# Editing a nanobody against a PIN domain nuclease

Target, a PIN domain nuclease from Verrucomicrobiota: MNLLLDSNTVVWFLEGAPALSDKAANLIESLESRSMVSSVTPWELAVKTGLGKIRLPYRLDEEFDSALESMGFELIPLSRSALERTARLPGHHRDPFDRLLVAEAIEHGATLISPNEVFDHYGVKRVW

Starting nanobody, numbered sequentially along its chain: QVQLVESGGGLVQAGGSLRLSCAASGSLSKIRYMGWYRQAPGKERELVAAISLRKSRTYYADSVKGRFTISRDNAKNTVYLQMNSLKPEDTAVYYCAAGKYLFSPRYWGQGTQVTVSS

Computed backbone of the complex, before any changes:
């Protein structure tokens, strides 16, 4: 099963946060799952850190990549087809990070692992 | 419960090497990571290196990448930290740690001192 994790899910899984649902954790831990992380996620986390909204125990450079590798998570490159798809999405919300995740989920045939119900408006599968 | 026993610390000259060992025993079925934290005087405890137990994938802090290597002996439930090119800044108490999540260990060893002299 191809999974695409939103930024909160990545952080919560790394830290074992209570906000991480048991269903999400079980899917991510399954040996049959391929867990993907968008290249935009470290950018989103950098924005949140700069705004003082989060504090992370790792740097968002090679340390973040190392953390993903240790979990077997795949950092996927941003493709031009995903960017073009983002431009064509309906206007259900304005968050550019979320819109790109939708486009990447469609491109990779992935299930979004996110508590954010707005993703349901785009016809992508979401689990939480 | 899980017990972690560290060994291999000591005094070494800058540029030298040490190898730390951590033997794990007890109920290991819910442990996904084993690794090493360190705490220098007046500093917070920081994750240095970790290894996932399911696929032997590794994490390294930037400050040690390329110098330290974490490895595992599955048959012995033992994790090793090979520390090369040691610097005085590596002086700390090193703790073996284990848990389900990379940055949230549940179990800790008692610590072993590593001192790097110039």
């Amino acid at each position: 099963m191809n999974l695409l994790l939103d930024s909160n899910t990545v952080v919560w899984f790394l830290e074992g946060a209570p906000a991480l649902s048991d269903k999400a954790a079980n899917l991510i831990e399954s040996l049959e799952s391929r867990s993907m992380v968008s290249s935009v996620t470290p950018w989103e986390l950098a924005v949140k850190t700069g705004l003082g909204k989060i504090r992370l125990p790792y740097r968002l450079d090679e340390e973040f990549d190392s953390a993903l590798e240790s979990m077997g998570f795949e950092l996927i490159p941003l493709s031009r087809s995903a960017l073009e798809r983002t431009a064509r999405l309906p206007g259900h919300h304005r968050d550019p990070f979320d819109r790109l995740l939708v486009a990447e989920a469609i491109e990779h045939g992935a299930t979004l692992i996110s508590p954010n119900e707005v993703f349901d408006h785009y016809g992508v599968k979401r689990v939480w | 419960q899980v017990q972690l026993v560290e060994s291999g610390g000591g005094l070494v000259q800058a540029g030298g090497s040490l190898r730390l060992s951590c033997a794990a025993s007890g109920s290991l079925s819910k442990i996904r990571y084993m690794g090493w934290y360190r705490q220098a005087p007046g500093k917070e405890r920081e994750l240095v290196a970790a290894i996932s137990l399911r696929k032997s994938r590794t994490y390294y802090a930037d400050s040690v990448k390329g110098r330290f290597t974490i490895s595992r002996d599955n048959a012995k439930n033992t994790v090793y930290l090979q520390m090369n090119s040691l610097k005085p800044e590596d002086t700390a108490v090193y703790y073996c740690a284990a848990g389900k999540y990379l940055f949230s260990p549940r179990y800790w060893g008692q610590g072993t001192q590593v001192t790097v002299s110039s």

All structures and outcomes here came from computational prediction, and none was measured.

## Trial 1: Y33->F/Y101->F

The binder edits Y33->F in CDR1 and Y101->F in CDR3 greatly underperformed the starting design, the initial template, in silico. Y33 had packed against target S70 and hydrogen-bonded to its backbone, while Y101 lay against target G16. Without their hydroxyls, no reliable complex emerged. Losing the bond to S70 may have contributed, but neither edit was tested alone.

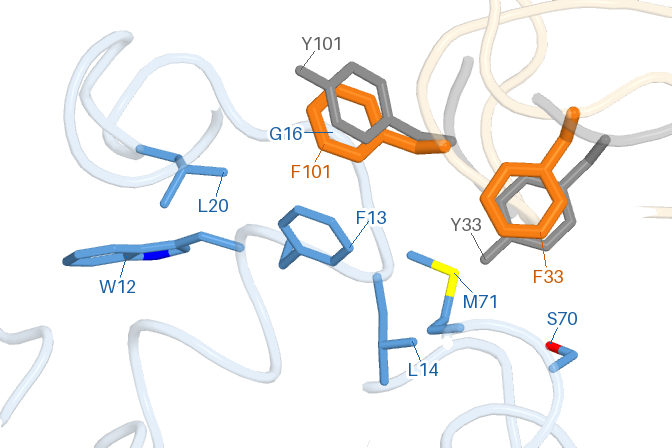
Binder edits Y33->F/Y101->F near target G16 and S70, with old side chains gray, new ones orange and target residues blue. In every panel, a dashed line is a polar contact in that particular model; a bond that most other predictions lack is treated as absent in the text.

## Trial 2: S104->Y

With S104->Y in CDR3, the nanobody was predicted to bind much worse. The serine had only grazed target E15, and the tyrosine variant had no dependable placement. A large ring may not have fitted there.

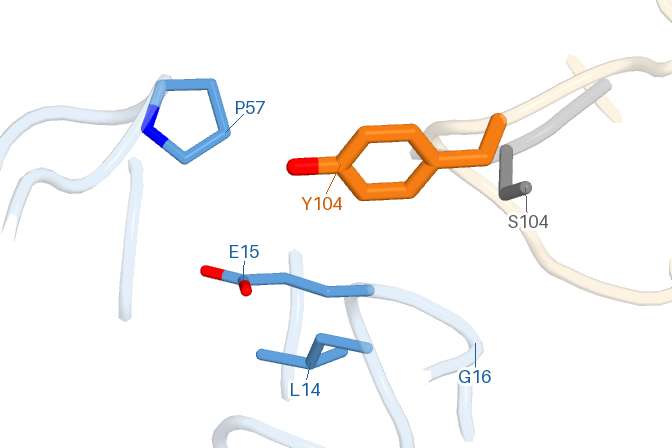
Binder edit S104->Y near target L14, E15 and G16.

## Trial 3: Y33->I/Y101->R

The pair Y33->I/Y101->R also underperformed the template by a wide margin in silico. It replaced the rings lying against target S70 and G16 with a branched hydrocarbon and a flexible cation. The resulting model was too uncertain to show which was responsible.

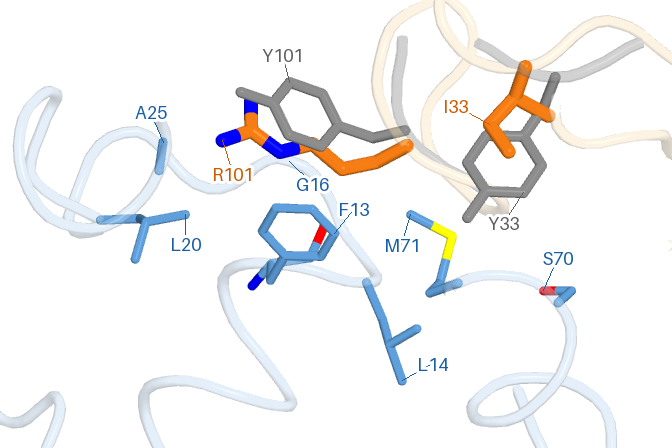
Binder edits Y33->I/Y101->R near target F13, G16, S70 and M71.

## Trial 4: Y33->I/R57->L

Combining Y33->I with R57->L in CDR2 gave a design predicted to bind far better, and it became the template. Binder I33 gave up the tyrosine's contacts with target S70 and packed against M71, a natural hydrophobic partner. Binder L57 touched only S70, where arginine had spanned E69, S70 and G72. In CDR3, L102 gained a backbone-to-backbone hydrogen bond with target L14, and F103 gained packing against E15.

Smaller nonpolar side chains may have let the binder settle better against the target helix, although the credit could not be divided. Since I33 was tolerated here, Y101->R became the likelier cause of the previous result.

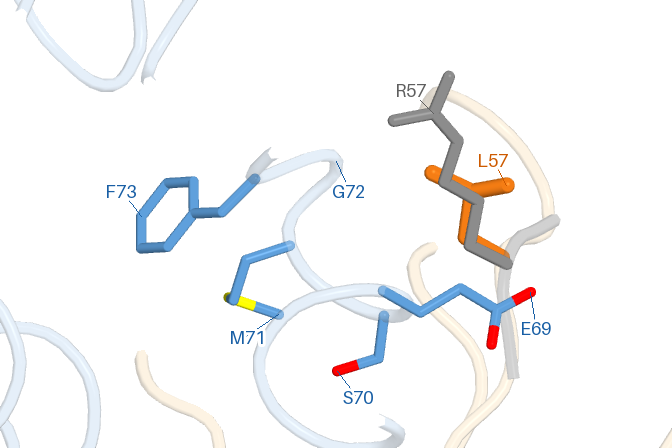
Binder edit R57->L near target E69, S70 and G72.

## Trial 5: Y59->I/L102->F

Predicted binding became much worse with Y59->I in CDR2 and L102->F in CDR3. Binder Y59 had covered target S66 and A67, while L102 packed against A67 and bonded to the L14 backbone. No convincing arrangement remained, perhaps because both edits reshaped the packing around the same small alanine.

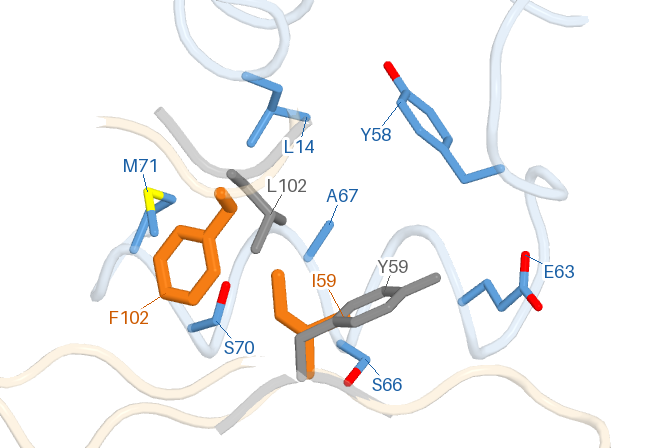
Binder edits Y59->I/L102->F laid onto the template's pose, near target L14, S66 and A67.

## Trial 6: S52->D/T58->Y

The CDR2 edits S52->D/T58->Y heavily underperformed in silico. Both original residues had brushed target S70, and T58 also brushed S66. The variant could not be placed reliably. Either a negative charge facing this acidic helix or the tyrosine's bulk could have been responsible.

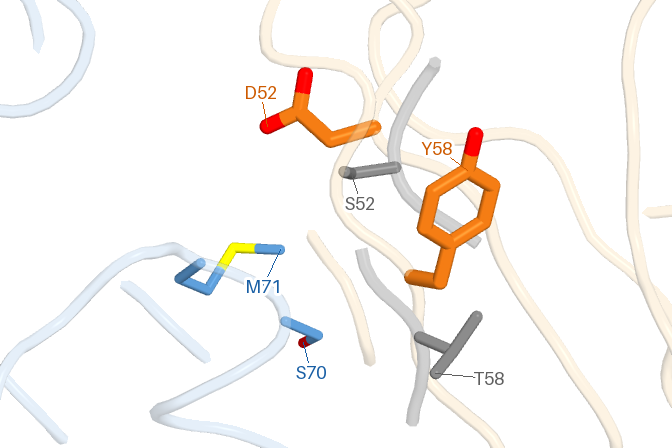
Binder edits S52->D/T58->Y near target S70 and M71.

## Trial 7: R54->L/S104->G

A variant carrying R54->L in CDR2 and S104->G was predicted to bind far worse. Binder R54 had hydrogen-bonded to the backbone of target E29 and packed against L31. Leucine, whose side chain cannot form hydrogen bonds, kept no steady contact. Binder G104 grazed target L14 and E15 as serine had.

Elsewhere, binder Y59 gained packing against target E63, but backbone hydrogen bonds from Y60 to target S66 and from L102 to target L14 disappeared. Both the missing arginine and glycine's flexibility could have loosened the fit.

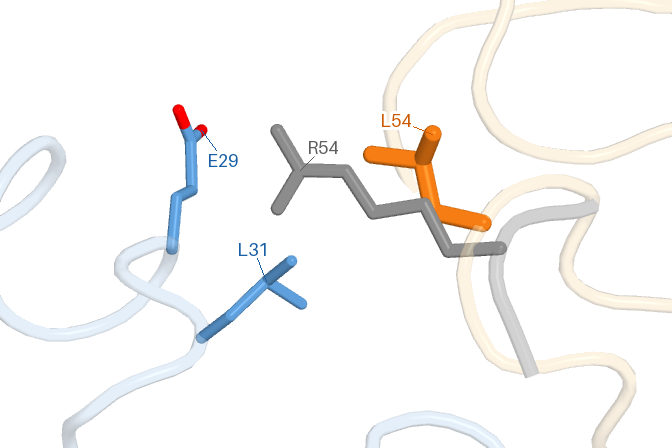
Binder edit R54->L near target E29 and L31.

## Trial 8: S52->M/F103->H

In silico, S52->M/F103->H greatly underperformed the template. Binder S52 had hardly reached target S70, whereas F103 packed against L14, E15, P57 and Y58 and formed a backbone bond with L14. No trustworthy complex was found. Polar histidine may have suited that largely hydrophobic patch poorly, though the longer methionine could also have interfered.

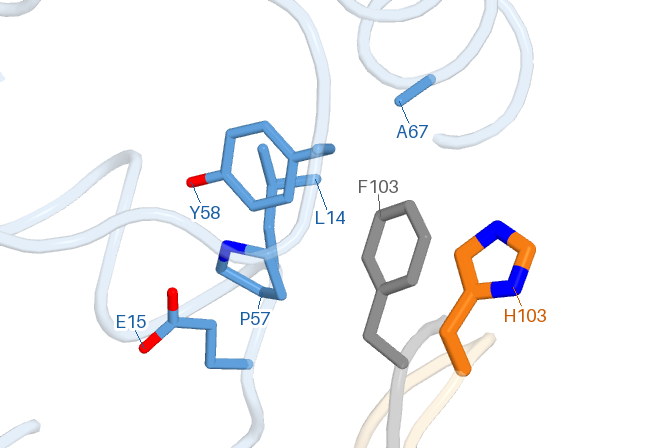
Binder edit F103->H near target L14, E15, P57 and Y58.

## Trial 9: I33->Y/Y101->I

Restoring tyrosine with I33->Y while introducing Y101->I made predicted binding much worse. In the template, I33 rested on target M71 and Y101 on F13 and G16. The variant lacked a credible binding position. Tyrosine at 33 had given a defined complex in the starting design, so suspicion fell on losing the ring at 101, without proof.

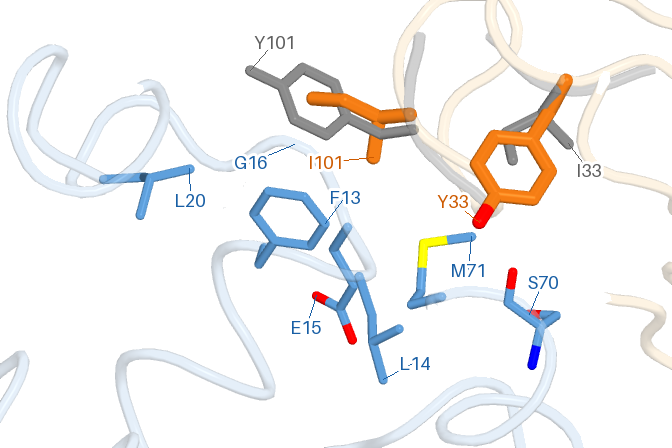
Binder edits I33->Y/Y101->I laid onto the template's pose, near target F13, G16 and M71.

## Trial 10: S52->N

The single edit S52->N outperformed the template in silico and was carried forward. Where serine had scarcely touched target S70, asparagine hydrogen-bonded to its backbone. Binder K55 also gained a bond to the target M71 backbone, and Y101 gained packing against L20. The neutral amide apparently supplied enough reach, along with a hydrogen-bond donor that the aspartate and methionine side chains lacked.

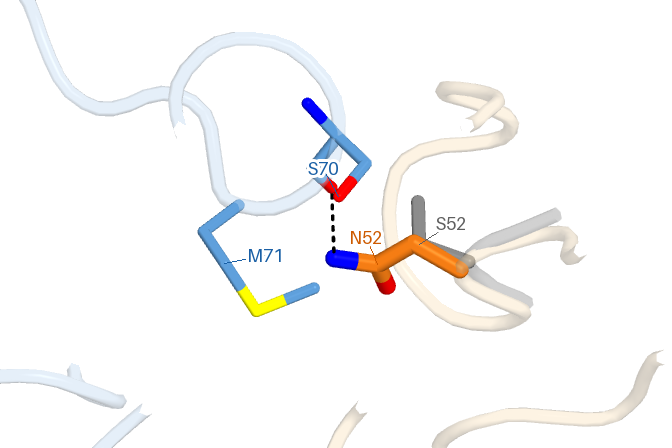
Binder edit S52->N near target S70 and M71.

## Trial 11: I33->R

I33->R was predicted to bind far worse. Isoleucine had by now only light contact with target M71, while arginine packed against it and formed a salt bridge with E29. Binder K65 also gained a hydrogen bond to target S66, and L102 gained packing against M71.

However, hydrogen bonds involving backbone atoms were lost between binder K55 and target M71, binder Y60 and target S66, and binder D62 and target E63. Accommodating the long, charged side chain probably shifted the binder, costing more than the salt bridge returned.

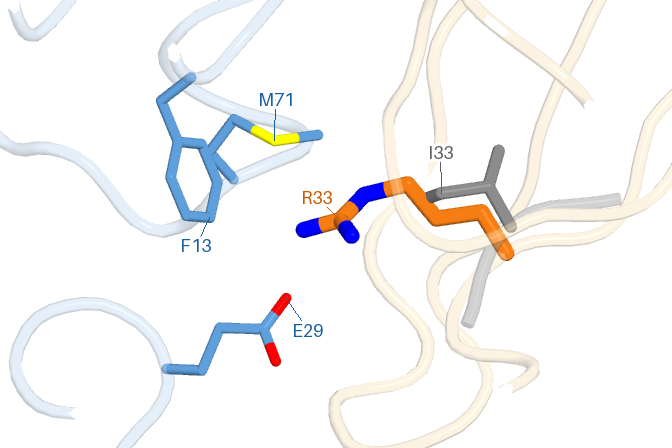
Binder edit I33->R near target F13, E29 and M71.

## Trial 12: Y59->I/S104->Y

Together, Y59->I/S104->Y underperformed severely in silico. Binder Y59 had stretched across target E63, S66 and A67, while S104 skimmed L14, E15 and G16. The new complex was too uncertain to interpret. Because S104->Y had already been damaging alone, this trial said little about position 59.

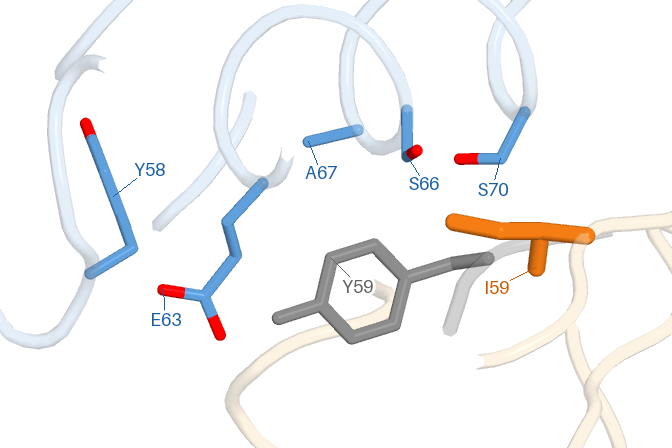
Binder edit Y59->I near target E63, S66 and A67.

## Trial 13: N52->Y

Predicted binding was much worse after N52->Y. The edit removed the amide that bonded to the backbone of target S70, and no reliable placement was found. Serine had been tolerated without that bond, so the ring's size was the likelier problem.

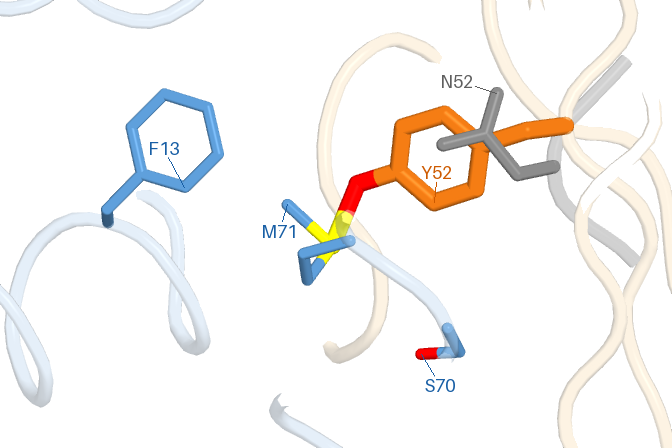
Binder edit N52->Y near target F13, S70 and M71.

## Trial 14: K55->R/K100->R

With K55->R in CDR2 and K100->R in CDR3, the design was predicted to bind better and became the template. Binder R55 kept lysine's packing against target L31, but hydrogen-bonded to the backbone of S30 instead of M71. Binder R100 kept the salt bridge with target E29 and added a hydrogen bond to N26. Arginine preserves the charge while offering more donors, which plausibly suited this polar region. Neither edit was isolated.

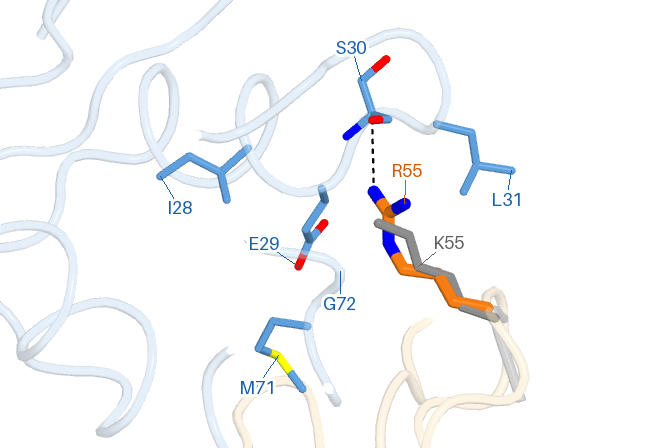
Binder edit K55->R near target S30, L31 and M71.

## Trial 15: L57->H/S104->I

The edits L57->H/S104->I markedly underperformed in silico. Leucine had touched only target S70, whereas histidine packed against E69, S70 and G72 and hydrogen-bonded to the E69 and G72 backbones. Binder I104 packed against target E15, which serine had merely grazed. Binder R32, R55 and Y59 gained contacts with target E29, I28 and E63, respectively.

Although binder D62 escaped the like charge of target E63, it lost its backbone bond to that residue, as did binder Y60 with target S66. The local gains may have pulled the framework away from the helix.

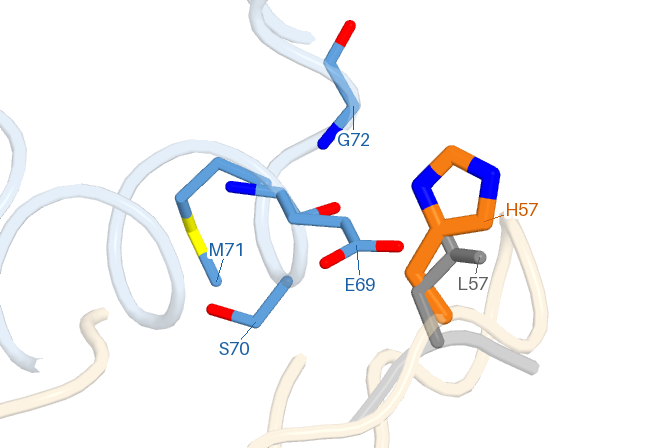
Binder edit L57->H near target E69, S70 and G72.

## Trial 16: F103->K

On its own, F103->K was predicted to bind far worse. Phenylalanine had packed against target L14, E15, P57, Y58 and A67, with a backbone bond to L14. The lysine variant gave no dependable complex, suggesting that this patch needed a nonpolar ring more than a charge partner for E15.

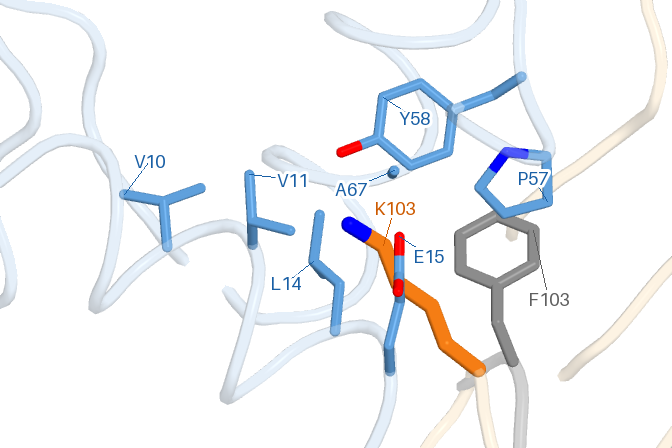
Binder edit F103->K laid onto the template's pose, near target L14, E15, P57, Y58 and A67.

## The resulting design

The best design came from trial 14 and carried Y33->I/S52->N/K55->R/R57->L/K100->R. It had a confidently modelled interface and was predicted to bind far better than the starting nanobody.

Its sequence: QVQLVESGGGLVQAGGSLRLSCAASGSLSKIRIMGWYRQAPGKERELVAAINLRRSLTYYADSVKGRFTISRDNAKNTVYLQMNSLKPEDTAVYYCAAGRYLFSPRYWGQGTQVTVSS

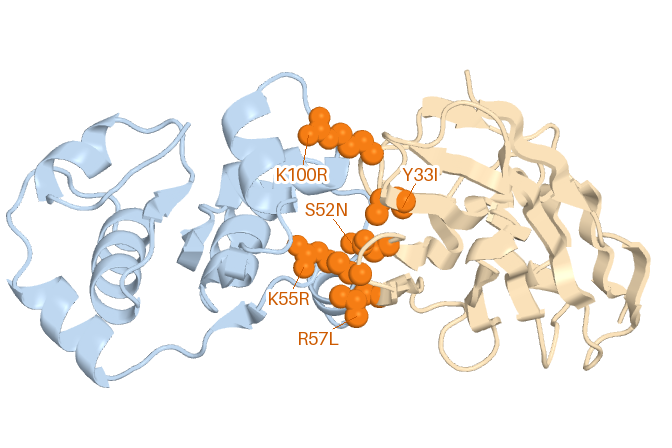
The whole final complex, with the target pale blue, the binder pale orange and side chains that differ from the start as orange spheres.

## What this target wants from a binder

The predictions favored nonpolar packing from CDR3: binder F103 against target L14, P57 and Y58, L102 against A67 and M71, and Y101 against F13, G16 and L20. Along the target helix bearing S66 to M71, they favored the aliphatic pair I33 and L57, a small neutral donor at N52, and retaining Y59. Near target N26 to L31, they favored the binder arginines R55 and R100, with R32 also pairing with target E29.

The models disfavored a positive charge at binder position 33 or 103 and a bulky ring at 52 or 104. Evidence against replacing binder R54, Y59, Y101 or L102 came only from paired edits. Every variant that kept a defined complex but lost the backbone bond from binder Y60 to target S66 fared much worse, so the predictions favored preserving the fit along that helix over adding contacts at its expense.